A nanobody against UPF0235 protein Lisr_2582, mutation by mutation

The surface that this nanobody covers is a mixed one, built from helix, strand and loop residues of UPF0235 protein Lisr_2582, a protein from Legionellales. Greasy side chains lie among charged and polar ones, so a binder has to offer both nonpolar contact and well-chosen polar groups. The structures are computed models, and every verdict on binding comes from a score predicted for the interface, not from an experiment.

Target sequence: MSSQADNDWYKILTDGIELFLYIKPGSKKNEIIGLHAGKLKIKVNSPPQEGKANKVLIKFLSSKCNIPRSRFILRKGENSRIKTLFIHCEPRQIFSALKKDLLNL

Starting nanobody sequence: EVQLVESGGGLVRAGGSLRLSCAASLRTLSSRFKAAGWFRQDPGKEREFVAAINWDDGFTSYPDSVKGRFTISKDNARNAVYLQMNNLKPEDTAVYYCAVTSESAFSLSDIDYWGQGTQVTVSS

Co-folded model of the target and the binder:
Amino acid sequence: MSSQADNDWYKILTDGIELFLYIKPGSKKNEIIGLHAGKLKIKVNSPPQEGKANKVLIKFLSSKCNIPRSRFILRKGENSRIKTLFIHCEPRQIFSALKKDLLNL
Amino acid sequence: EVQLVESGGGLVRAGGSLRLSCAASLRTLSSRFKAAGWFRQDPGKEREFVAAINWDDGFTSYPDSVKGRFTISKDNARNAVYLQMNNLKPEDTAVYYCAVTSESAFSLSDIDYWGQGTQVTVSS
């Protein structure tokens, strides 16, 4: 784990936070497993079809961060494992919700 | 079935403005759907997110490429969504699609209904 990785997986914006994600579908459970090339790597319990993985991913993060799904916008990566996901929220909500998961590095 | 009808597209010179409208066939769009917005598509490319508005609280979001130039708004009484496009550039040329989604995030995979699209062409 490098100090560079702490700044690569998110960008704080005026109206929320952008997350840079690496998604692995086909897992037994939804789980944040750390960083991959500076992106937040998340396993999702979804068939490999990318549309289904996106739905599962957003539902997982919505529940984990206690932020309604209507606050989530998938800005880039609809059909890619690498995704840019915007969340209209206070960024501290994300950091607080994910702090424990990032300790599993 | 929900039918979305876009209007307001056309040909405009660079620097000009257009206002797109999207009207829904159902009078209670806001009671069934949480978000509405716009995507655009160049030939041979996938649809690109342009703007979204949450129907209940009016929260809006835009990509950097249009932020400051485009404004999405809604009119609950007329069951309609609008996109004001100012300072148009040739790269804004595309087919623009109105879209609505219910309890999901605003993404291509979660859109419940699409409009038929309206052409916007920006000439130099």
């Amino acid at each position: 784990m490098s100090s560079q990785a702490d700044n690569d997986w998110y960008k704080i914006l005026t109206d929320g936070i952008e997350l840079f994600l690496y998604i692995k579908p086909g897992s037994k459970k939804n789980e944040i497993i750390g960083l991959h090339a500076g992106k937040l790597k998340i396993k999702v319990n979804s068939p490999p079809q990318e549309g289904k993985a996106n739905k599962v991913l957003i539902k997982f993060l919505s529940s984990k961060c206690n932020i309604p799904r209507s606050r989530f916008i998938l800005r880039k990566g609809e059909n890619s494992r690498i995704k840019t996901l915007f969340i209209h929220c206070e960024p501290r909500q994300i950091f607080s919700a994910l702090k424990k998961d990032l300790l599993n590095l | 079935e929900v039918q979305l009808v876009e209007s307001g597209g056309g040909l405009v010179r660079a620097g000009g403005s257009l206002r797109l409208s999207c009207a829904a066939s159902l009078r209670t769009l806001s009671s069934r759907f949480k978000a509405a917005g716009w995507f655009r598509q160049d030939p041979g490319k996938e649809r690109e997110f342009v703007a979204a508005i949450n129907w209940d609280d009016g929260f809006t979001s835009y990509p950097d490429s249009v932020k400051g130039r485009f404004t999405i708004s809604k009119d609950n009484a007329r069951n309609a969504v609008y996109l004001q496009m100012n300072n148009l550039k040739p790269e804004d040329t595309a087919v623009y699609y109105c879209a609505v989604t219910s309890e999901s995030a605003f993404s291509l995979s979660d859109i419940d209904y699409w409009g038929q699209g309206t052409q916007v062409t920006v000439s130099s």

Residues are numbered sequentially along each chain as shown, not by an antibody numbering scheme. On the target, the helices contribute E50, G51, N54, K55, I58, R69, S70 and R71. The strands contribute L13, F72, I73, L74, K76, K83, F86 and H88, and a loop adds T14 and D15. Both chains have an asparagine at position 54, so watch which one is meant.

The starting nanobody has no placement on the target that the model trusts, so its contacts cannot be described. It is the first baseline. Each variant below is built on the baseline of the moment and compared with it.

1. The variant A52V + A105Y changes one residue in CDR2 and one in CDR3, and its predicted affinity increases. Both mutations are carried forward into the new baseline. No reliable contacts exist for the two alanines. In the new model, the binder's V52 packs against target I73, while Y105 packs against target K55, I58 and F72. Both new side chains are larger than alanine and can offer more nonpolar surface, which probably helps, but this variant cannot divide the credit between them.

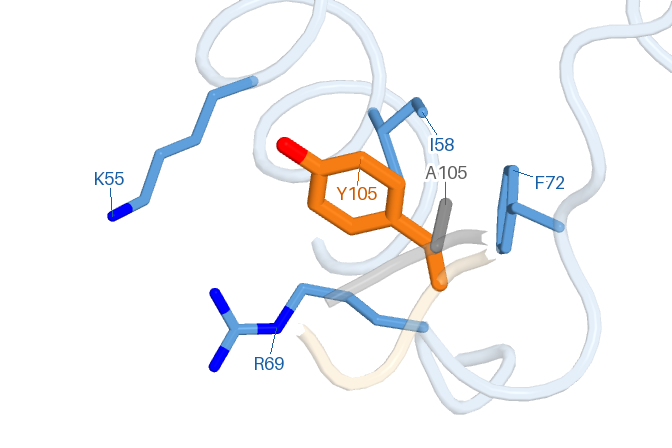
Close-up of A105Y, with the old side chain in gray, the new one in orange and target residues K55, I58, R69 and F72 in blue. Throughout, dashed lines are the polar contacts of just the one model drawn; only those that persist from model to model count as bonds in the text.

2. S109D is a mutation in CDR3, and with it predicted affinity increases again; aspartate at 109 joins the baseline. The old S109 hydrogen-bonds to target N54 and E78, with a further bond from its backbone to E78. The new D109 makes only slight contact with target N54 and K83. Its neighbor L108 also lets go of E78. Meanwhile, binder N54 now packs on target S70, D57 hydrogen-bonds to S70, and Y105 reaches target N54. Aspartate and E78 are both negatively charged, so a shift away from E78 is a reasonable inference.

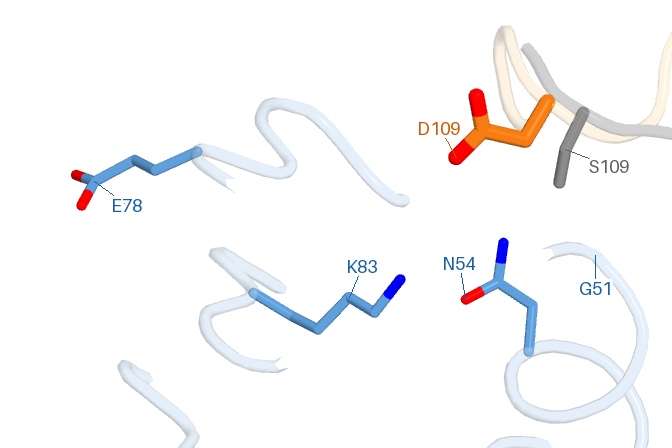
Close-up of S109D, with target residues G51, N54, E78 and K83.

3. S61G removes a small side chain from CDR2, and predicted affinity increases by a large margin. Glycine is kept in the new baseline. Locally this looks like a loss: S61 packs on target H88 and hydrogen-bonds to it, whereas G61 only grazes that histidine. The gains are elsewhere. The binder's D64 hydrogen-bonds to target T14, S107 hydrogen-bonds to the backbone of L74, and D109 now packs on K76. Perhaps the smaller residue lets the rest of the interface settle better, though the contacts do not prove it.

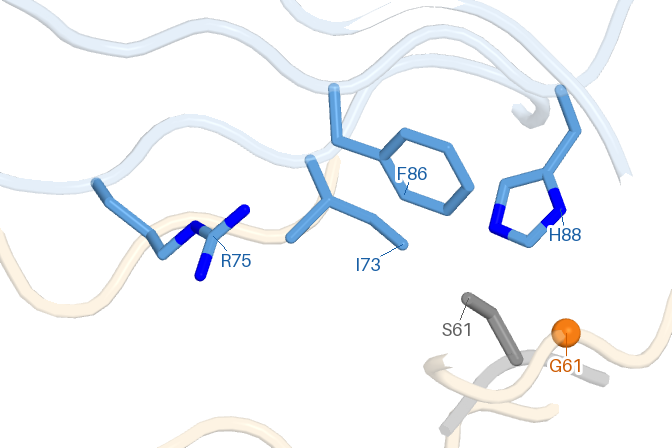
Close-up of S61G, with target residues I73, R75, F86 and H88.

4. Y105F, in CDR3, takes only a hydroxyl group off the tyrosine, and predicted affinity decreases greatly. The baseline is unchanged. There, Y105 packs on target N54, K55, I58 and F72 and hydrogen-bonds to the backbone of K55. F105 keeps only the packing on I58, and the whole binder is modelled in a different pose. Phenylalanine has the aromatic ring but cannot make the tyrosine's hydrogen bond, which is the likely reason.

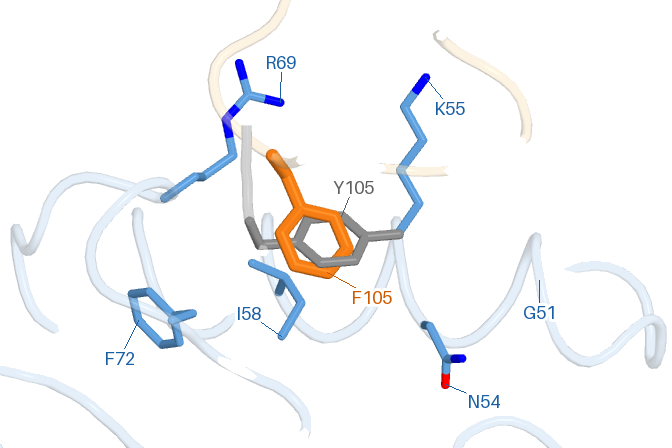
Close-up of Y105F, with target residues G51, N54, K55, I58, R69 and F72.

5. The variant D57S + D110Y replaces an aspartate in CDR2 and another in CDR3. A large drop in predicted affinity follows, and neither mutation is kept. In the baseline, D57 hydrogen-bonds to target S70 and forms a salt bridge with R71, while D110 hydrogen-bonds to target N54. The variant has no trustworthy pose, so its new contacts are unknown. Serine carries no charge and cannot replace the salt bridge, but the two mutations came together and the blame cannot be divided.

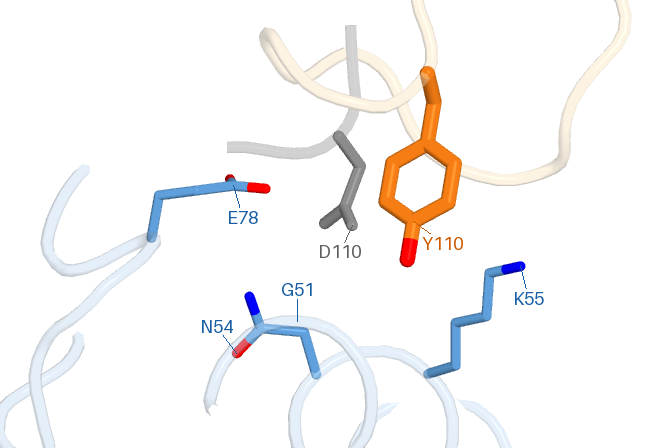
Close-up of D110Y, with target residues G51, N54, K55 and E78.

6. F59D swaps an aromatic residue of CDR2 for an acidic one, and predicted affinity is far lower than the baseline's, so F59 stays. F59 packs on target R71 and H88. With D59, the model no longer places the binder confidently. Aspartate could in principle attract the positive R71, yet it lacks the broad aromatic surface of phenylalanine; that loss probably matters more.

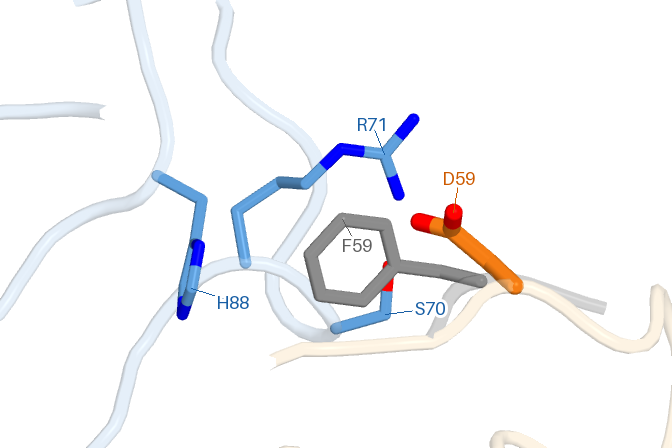
Close-up of F59D, with the variant laid onto the earlier design's pose and target residues S70, R71 and H88.

7. Y105A + D109S alters two CDR3 positions at once, and predicted affinity again decreases greatly. The baseline holds. Y105 brings its packing on target N54, K55, I58 and F72 and its hydrogen bond to the backbone of K55. D109 packs on K76 and forms a salt bridge with it, despite sitting close to the like-charged E50. No confident pose remains to show what replaces these contacts. Alanine has neither ring nor hydroxyl, and serine has no charge, but this variant does not say which loss counts for more.

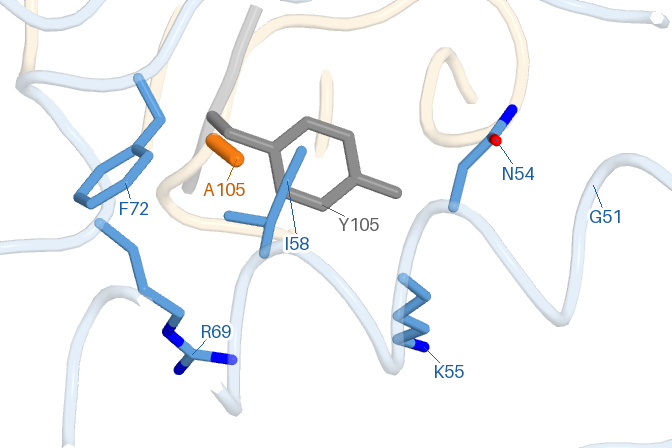
Close-up of Y105A, with target residues G51, N54, K55, I58, R69 and F72.

8. Y105D puts a negative charge where the tyrosine was, and the result is a steep decrease in predicted affinity. Y105 remains in the baseline, with the same packing and hydrogen bond as before. D105 gives no reliable pose. Its charge might seem suited to nearby K55, but aspartate is smaller and has no aromatic ring to cover I58 and F72, which is the simplest explanation.

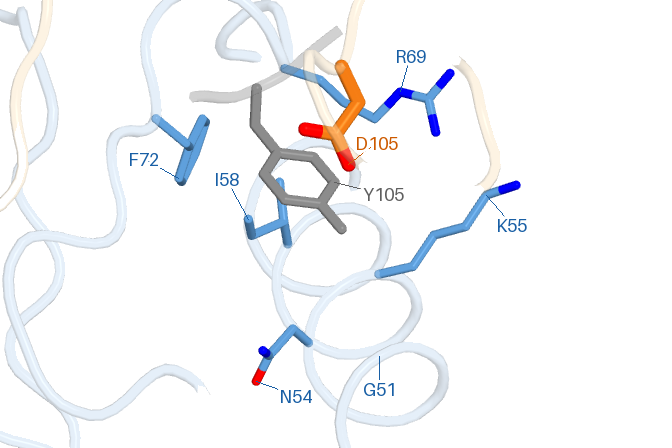
Close-up of Y105D, with target residues G51, N54, K55, I58, R69 and F72.

9. S107T + L108T changes two neighbors in CDR3. Predicted affinity falls far below the baseline, which stands. S107 packs on target L74 and hydrogen-bonds to its backbone; L108 makes only marginal contact with L74. The variant's binding pose is not confidently predicted. Threonine keeps a hydroxyl like serine's, so a lost hydrogen-bonding group is not an obvious cause at 107. The contacts do not explain the size of this drop or assign it to either mutation.

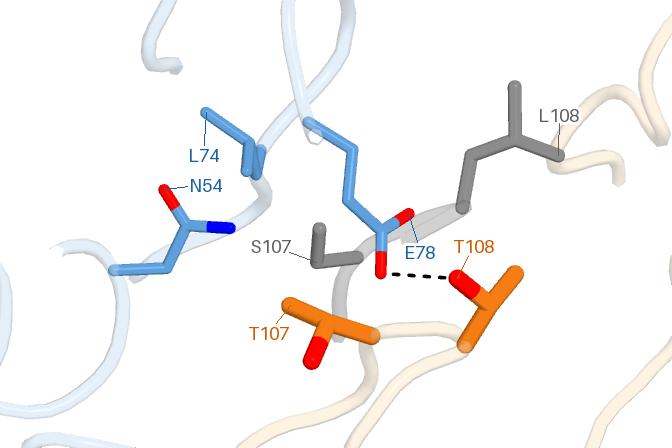
Close-up of S107T and L108T, with target residues N54, L74 and E78.

10. D109S, tested alone, returns serine to position 109, and predicted affinity decreases, though less drastically than in the preceding variant. D109 is retained. The salt bridge with target K76 disappears, and S109 packs on E78 instead, as does L108. Further away, Y105 loses its packing on target N54 and its hydrogen bond to K55, and S107 loses its bond to L74. Uncharged serine cannot form the salt bridge, which likely contributes.

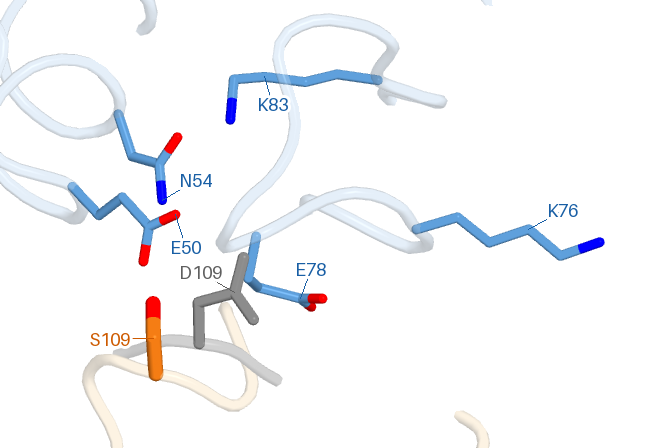
Close-up of D109S, with target residues E50, N54, K76, E78 and K83.

11. G61D adds a charged side chain to CDR2 where the baseline has none, and predicted affinity decreases greatly. G61 is kept. The glycine barely meets target H88, so little direct contact is at stake, and the variant has no dependable pose to inspect. Aspartate is larger than glycine as well as charged, and the added bulk may be what this position tolerates poorly.

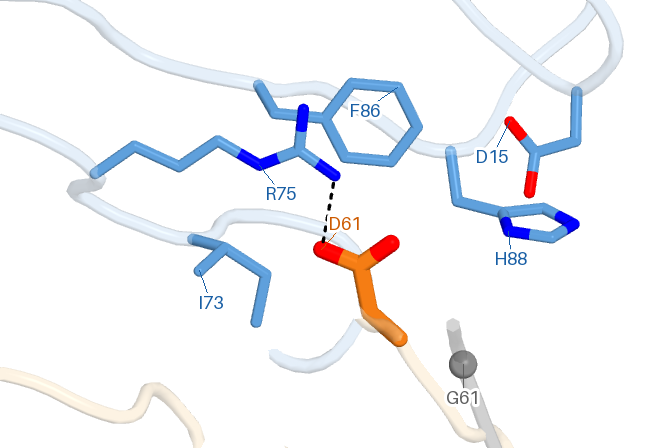
Close-up of G61D, with target residues D15, I73, R75, F86 and H88.

12. G61H places a bulkier, aromatic side chain at the same position; here too predicted affinity drops sharply, leaving the baseline as it was. H61 actually gains local contacts, a hydrogen bond to target D15 and packing on I73 and F86. Other parts pay for them: D64 loses its hydrogen bond to T14, K67 its packing on D15, and Y105 its packing on target N54. The inference is again one of size, since a large residue here seems to displace useful neighbors.

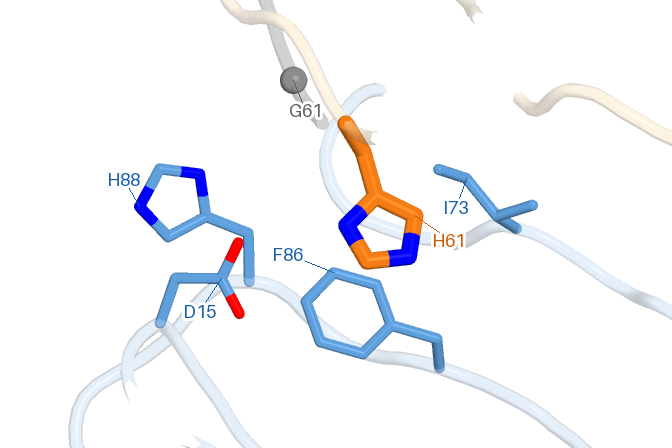
Close-up of G61H, with target residues D15, I73, F86 and H88.

13. D110L exchanges an acidic CDR3 residue for a greasy one, and predicted affinity is greatly reduced. The mutation is dropped. D110 hydrogen-bonds to target N54, while L110 has no lasting contact with the target. D109 also loses its packing and salt bridge with K76, and S107 its bond to L74. Leucine's nonpolar side chain cannot hydrogen-bond to N54, a probable part of the cause.

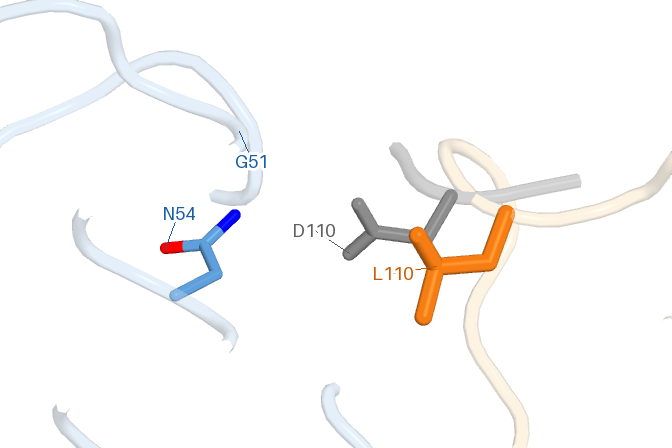
Close-up of D110L, with target residues G51 and N54.

14. N54T is a modest-looking change in the binder's CDR2, from one polar residue to another, yet predicted affinity decreases greatly. Asparagine stays. Its only listed contact is packing on target S70, and with T54 the model finds no pose it trusts. So small a contact does not account for so large an effect, and the reason remains open.

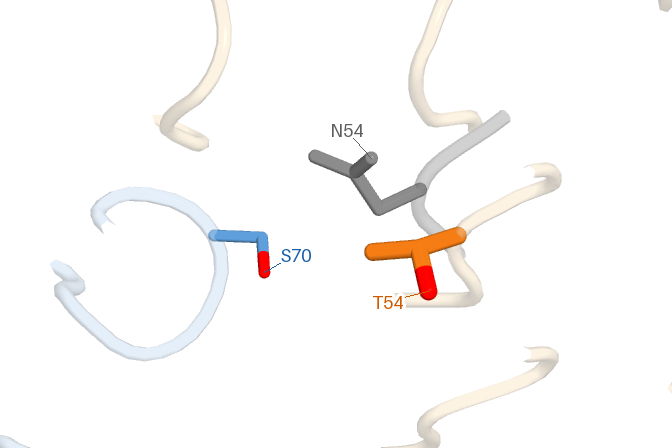
Close-up of N54T in the binder, with target residue S70.

15. S104N + S107V makes two changes in CDR3, and a large decrease in predicted affinity results; the baseline keeps both serines. N104 forms a backbone-to-backbone hydrogen bond with target S70, where S104 only brushes R69 and S70. V107 still packs on L74 but loses the hydrogen bond to its backbone, as expected of a side chain with no polar group. E103 also stops packing on K55, and Y105 loses its hydrogen bond there. The two mutations cannot be judged separately.

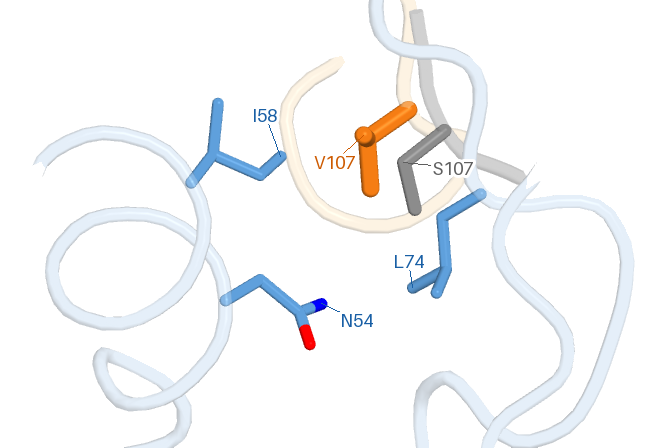
Close-up of S107V, with target residues N54, I58 and L74.

16. N54Y gives the binder's CDR2 a large aromatic residue, and predicted affinity again falls a long way, so N54 is retained. Y54 still packs on target S70, just as the asparagine does. What disappears is D57's hydrogen bond to S70, along with Y105's packing on target N54 and its bond to the backbone of K55. These losses fit the decrease, but the contacts do not show why position 54 has such reach.

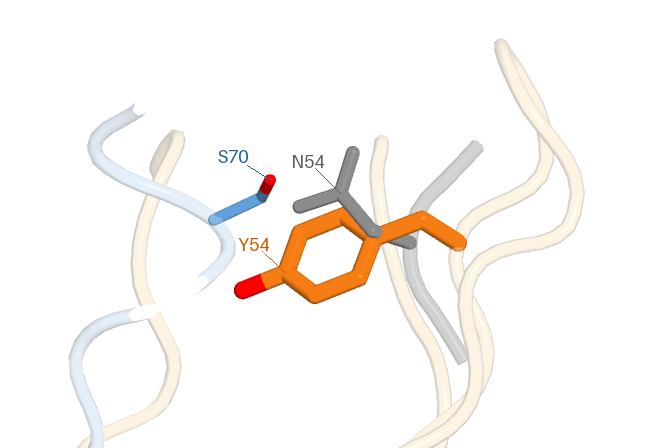
Close-up of N54Y in the binder, with target residue S70.

17. D109W replaces the CDR3 aspartate with the largest aromatic residue, and predicted affinity decreases, though not as steeply as with N54Y. The baseline is unchanged. W109 packs on five target residues, L74, R75, K76, G77 and E78. It cannot form D109's salt bridge with K76, however, and Y105 and S107 lose their hydrogen bonds to the backbones of K55 and L74. Extra packing apparently does not make up for the missing charge.

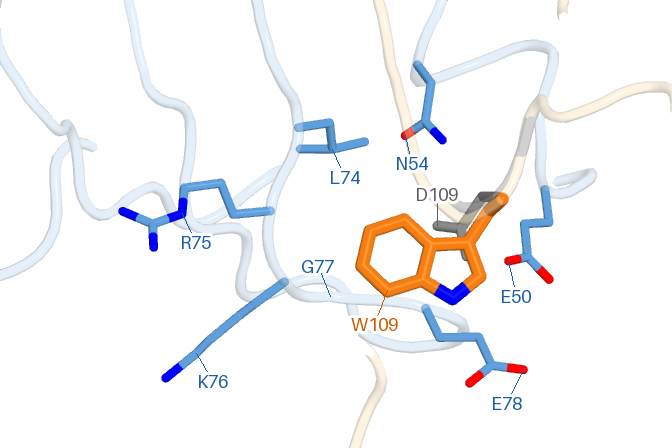
Close-up of D109W, with target residues E50, N54, L74, R75, K76, G77 and E78.

18. F106A trims a bulky CDR3 side chain to a small one, and predicted affinity decreases greatly. F106 stays. Its listed contacts are backbone-to-backbone hydrogen bonds with target F72 and L74, which alanine could also make in principle. The variant has no confident pose, and the contacts do not reveal what the phenylalanine side chain contributes.

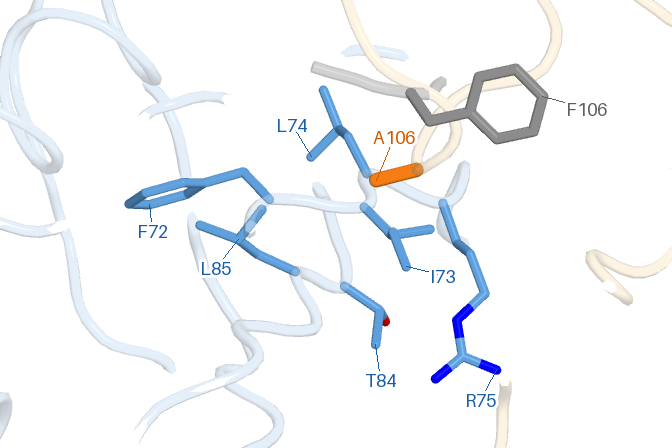
Close-up of F106A, with the variant laid onto the earlier design's pose and target residues F72, I73, L74, R75, T84 and L85.

19. Y105V tries a smaller, nonpolar side chain in place of the tyrosine, and predicted affinity decreases by a large margin. Y105 is kept. Valine is greasy enough to sit near I58 and F72, but it has neither an aromatic ring nor a hydroxyl for the bond to K55. The model offers no reliable pose, so the loss of both features is an inference, one consistent with the other variants at 105.

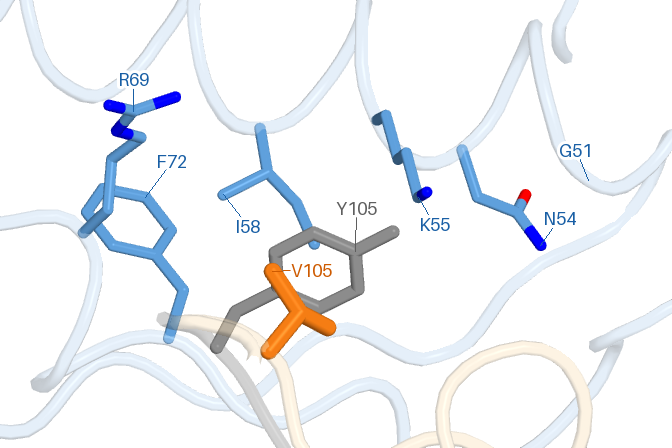
Close-up of Y105V, with target residues G51, N54, K55, I58, R69 and F72.

The overall best is therefore the variant from paragraph 3, which carries A52V, S61G, A105Y and S109D. Its predicted affinity is far higher than that of the starting nanobody, and its pose is modelled with confidence.

Final nanobody sequence: EVQLVESGGGLVRAGGSLRLSCAASLRTLSSRFKAAGWFRQDPGKEREFVAVINWDDGFTGYPDSVKGRFTISKDNARNAVYLQMNNLKPEDTAVYYCAVTSESYFSLDDIDYWGQGTQVTVSS

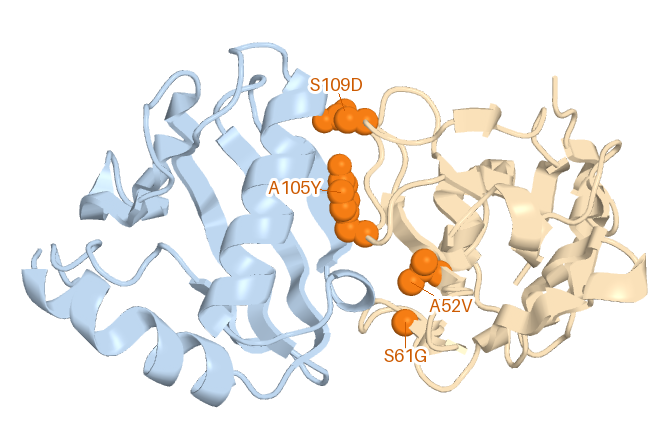
The whole final complex, with the target in pale blue, the binder in pale orange and the side chains that differ from the start as orange spheres.

What this target wants from a binder, as far as the predictions show, begins with a tyrosine at 105. They favor a side chain that both packs on N54, K55, I58 and F72 and hydrogen-bonds to the backbone of K55. Phenylalanine, aspartate and valine all fare much worse, as does alanine, though alanine was tried only alongside D109S.

At 109 the predictions favor a negative charge facing K76. Serine is worse, and so is tryptophan, despite its wider packing. At 110 they favor aspartate, which bonds to target N54; leucine is much worse, while tyrosine was tried only together with D57S. At 59 they favor an aromatic residue against R71 and H88, and an acidic one is best avoided.

Position 61 is best left as glycine, since serine, aspartate and histidine all score lower. The binder's N54 and F106 also look worth keeping, for reasons the contacts leave unclear. S107 bonds to L74, but its replacements always came with a second mutation, so its own value is less certain. The same doubt covers D57, which pairs with R71, and V52, which arrived together with Y105.

Three charged residues match the target's charges or polar groups but were never varied: E103 with K55, K67 with D15, and D64 with T14. Keeping them is a sensible default, not a tested lesson. The broader warning is that new local contacts can mislead: G61H and D109W both gain packing, yet the predictions favor the baseline, whose contacts elsewhere stay intact.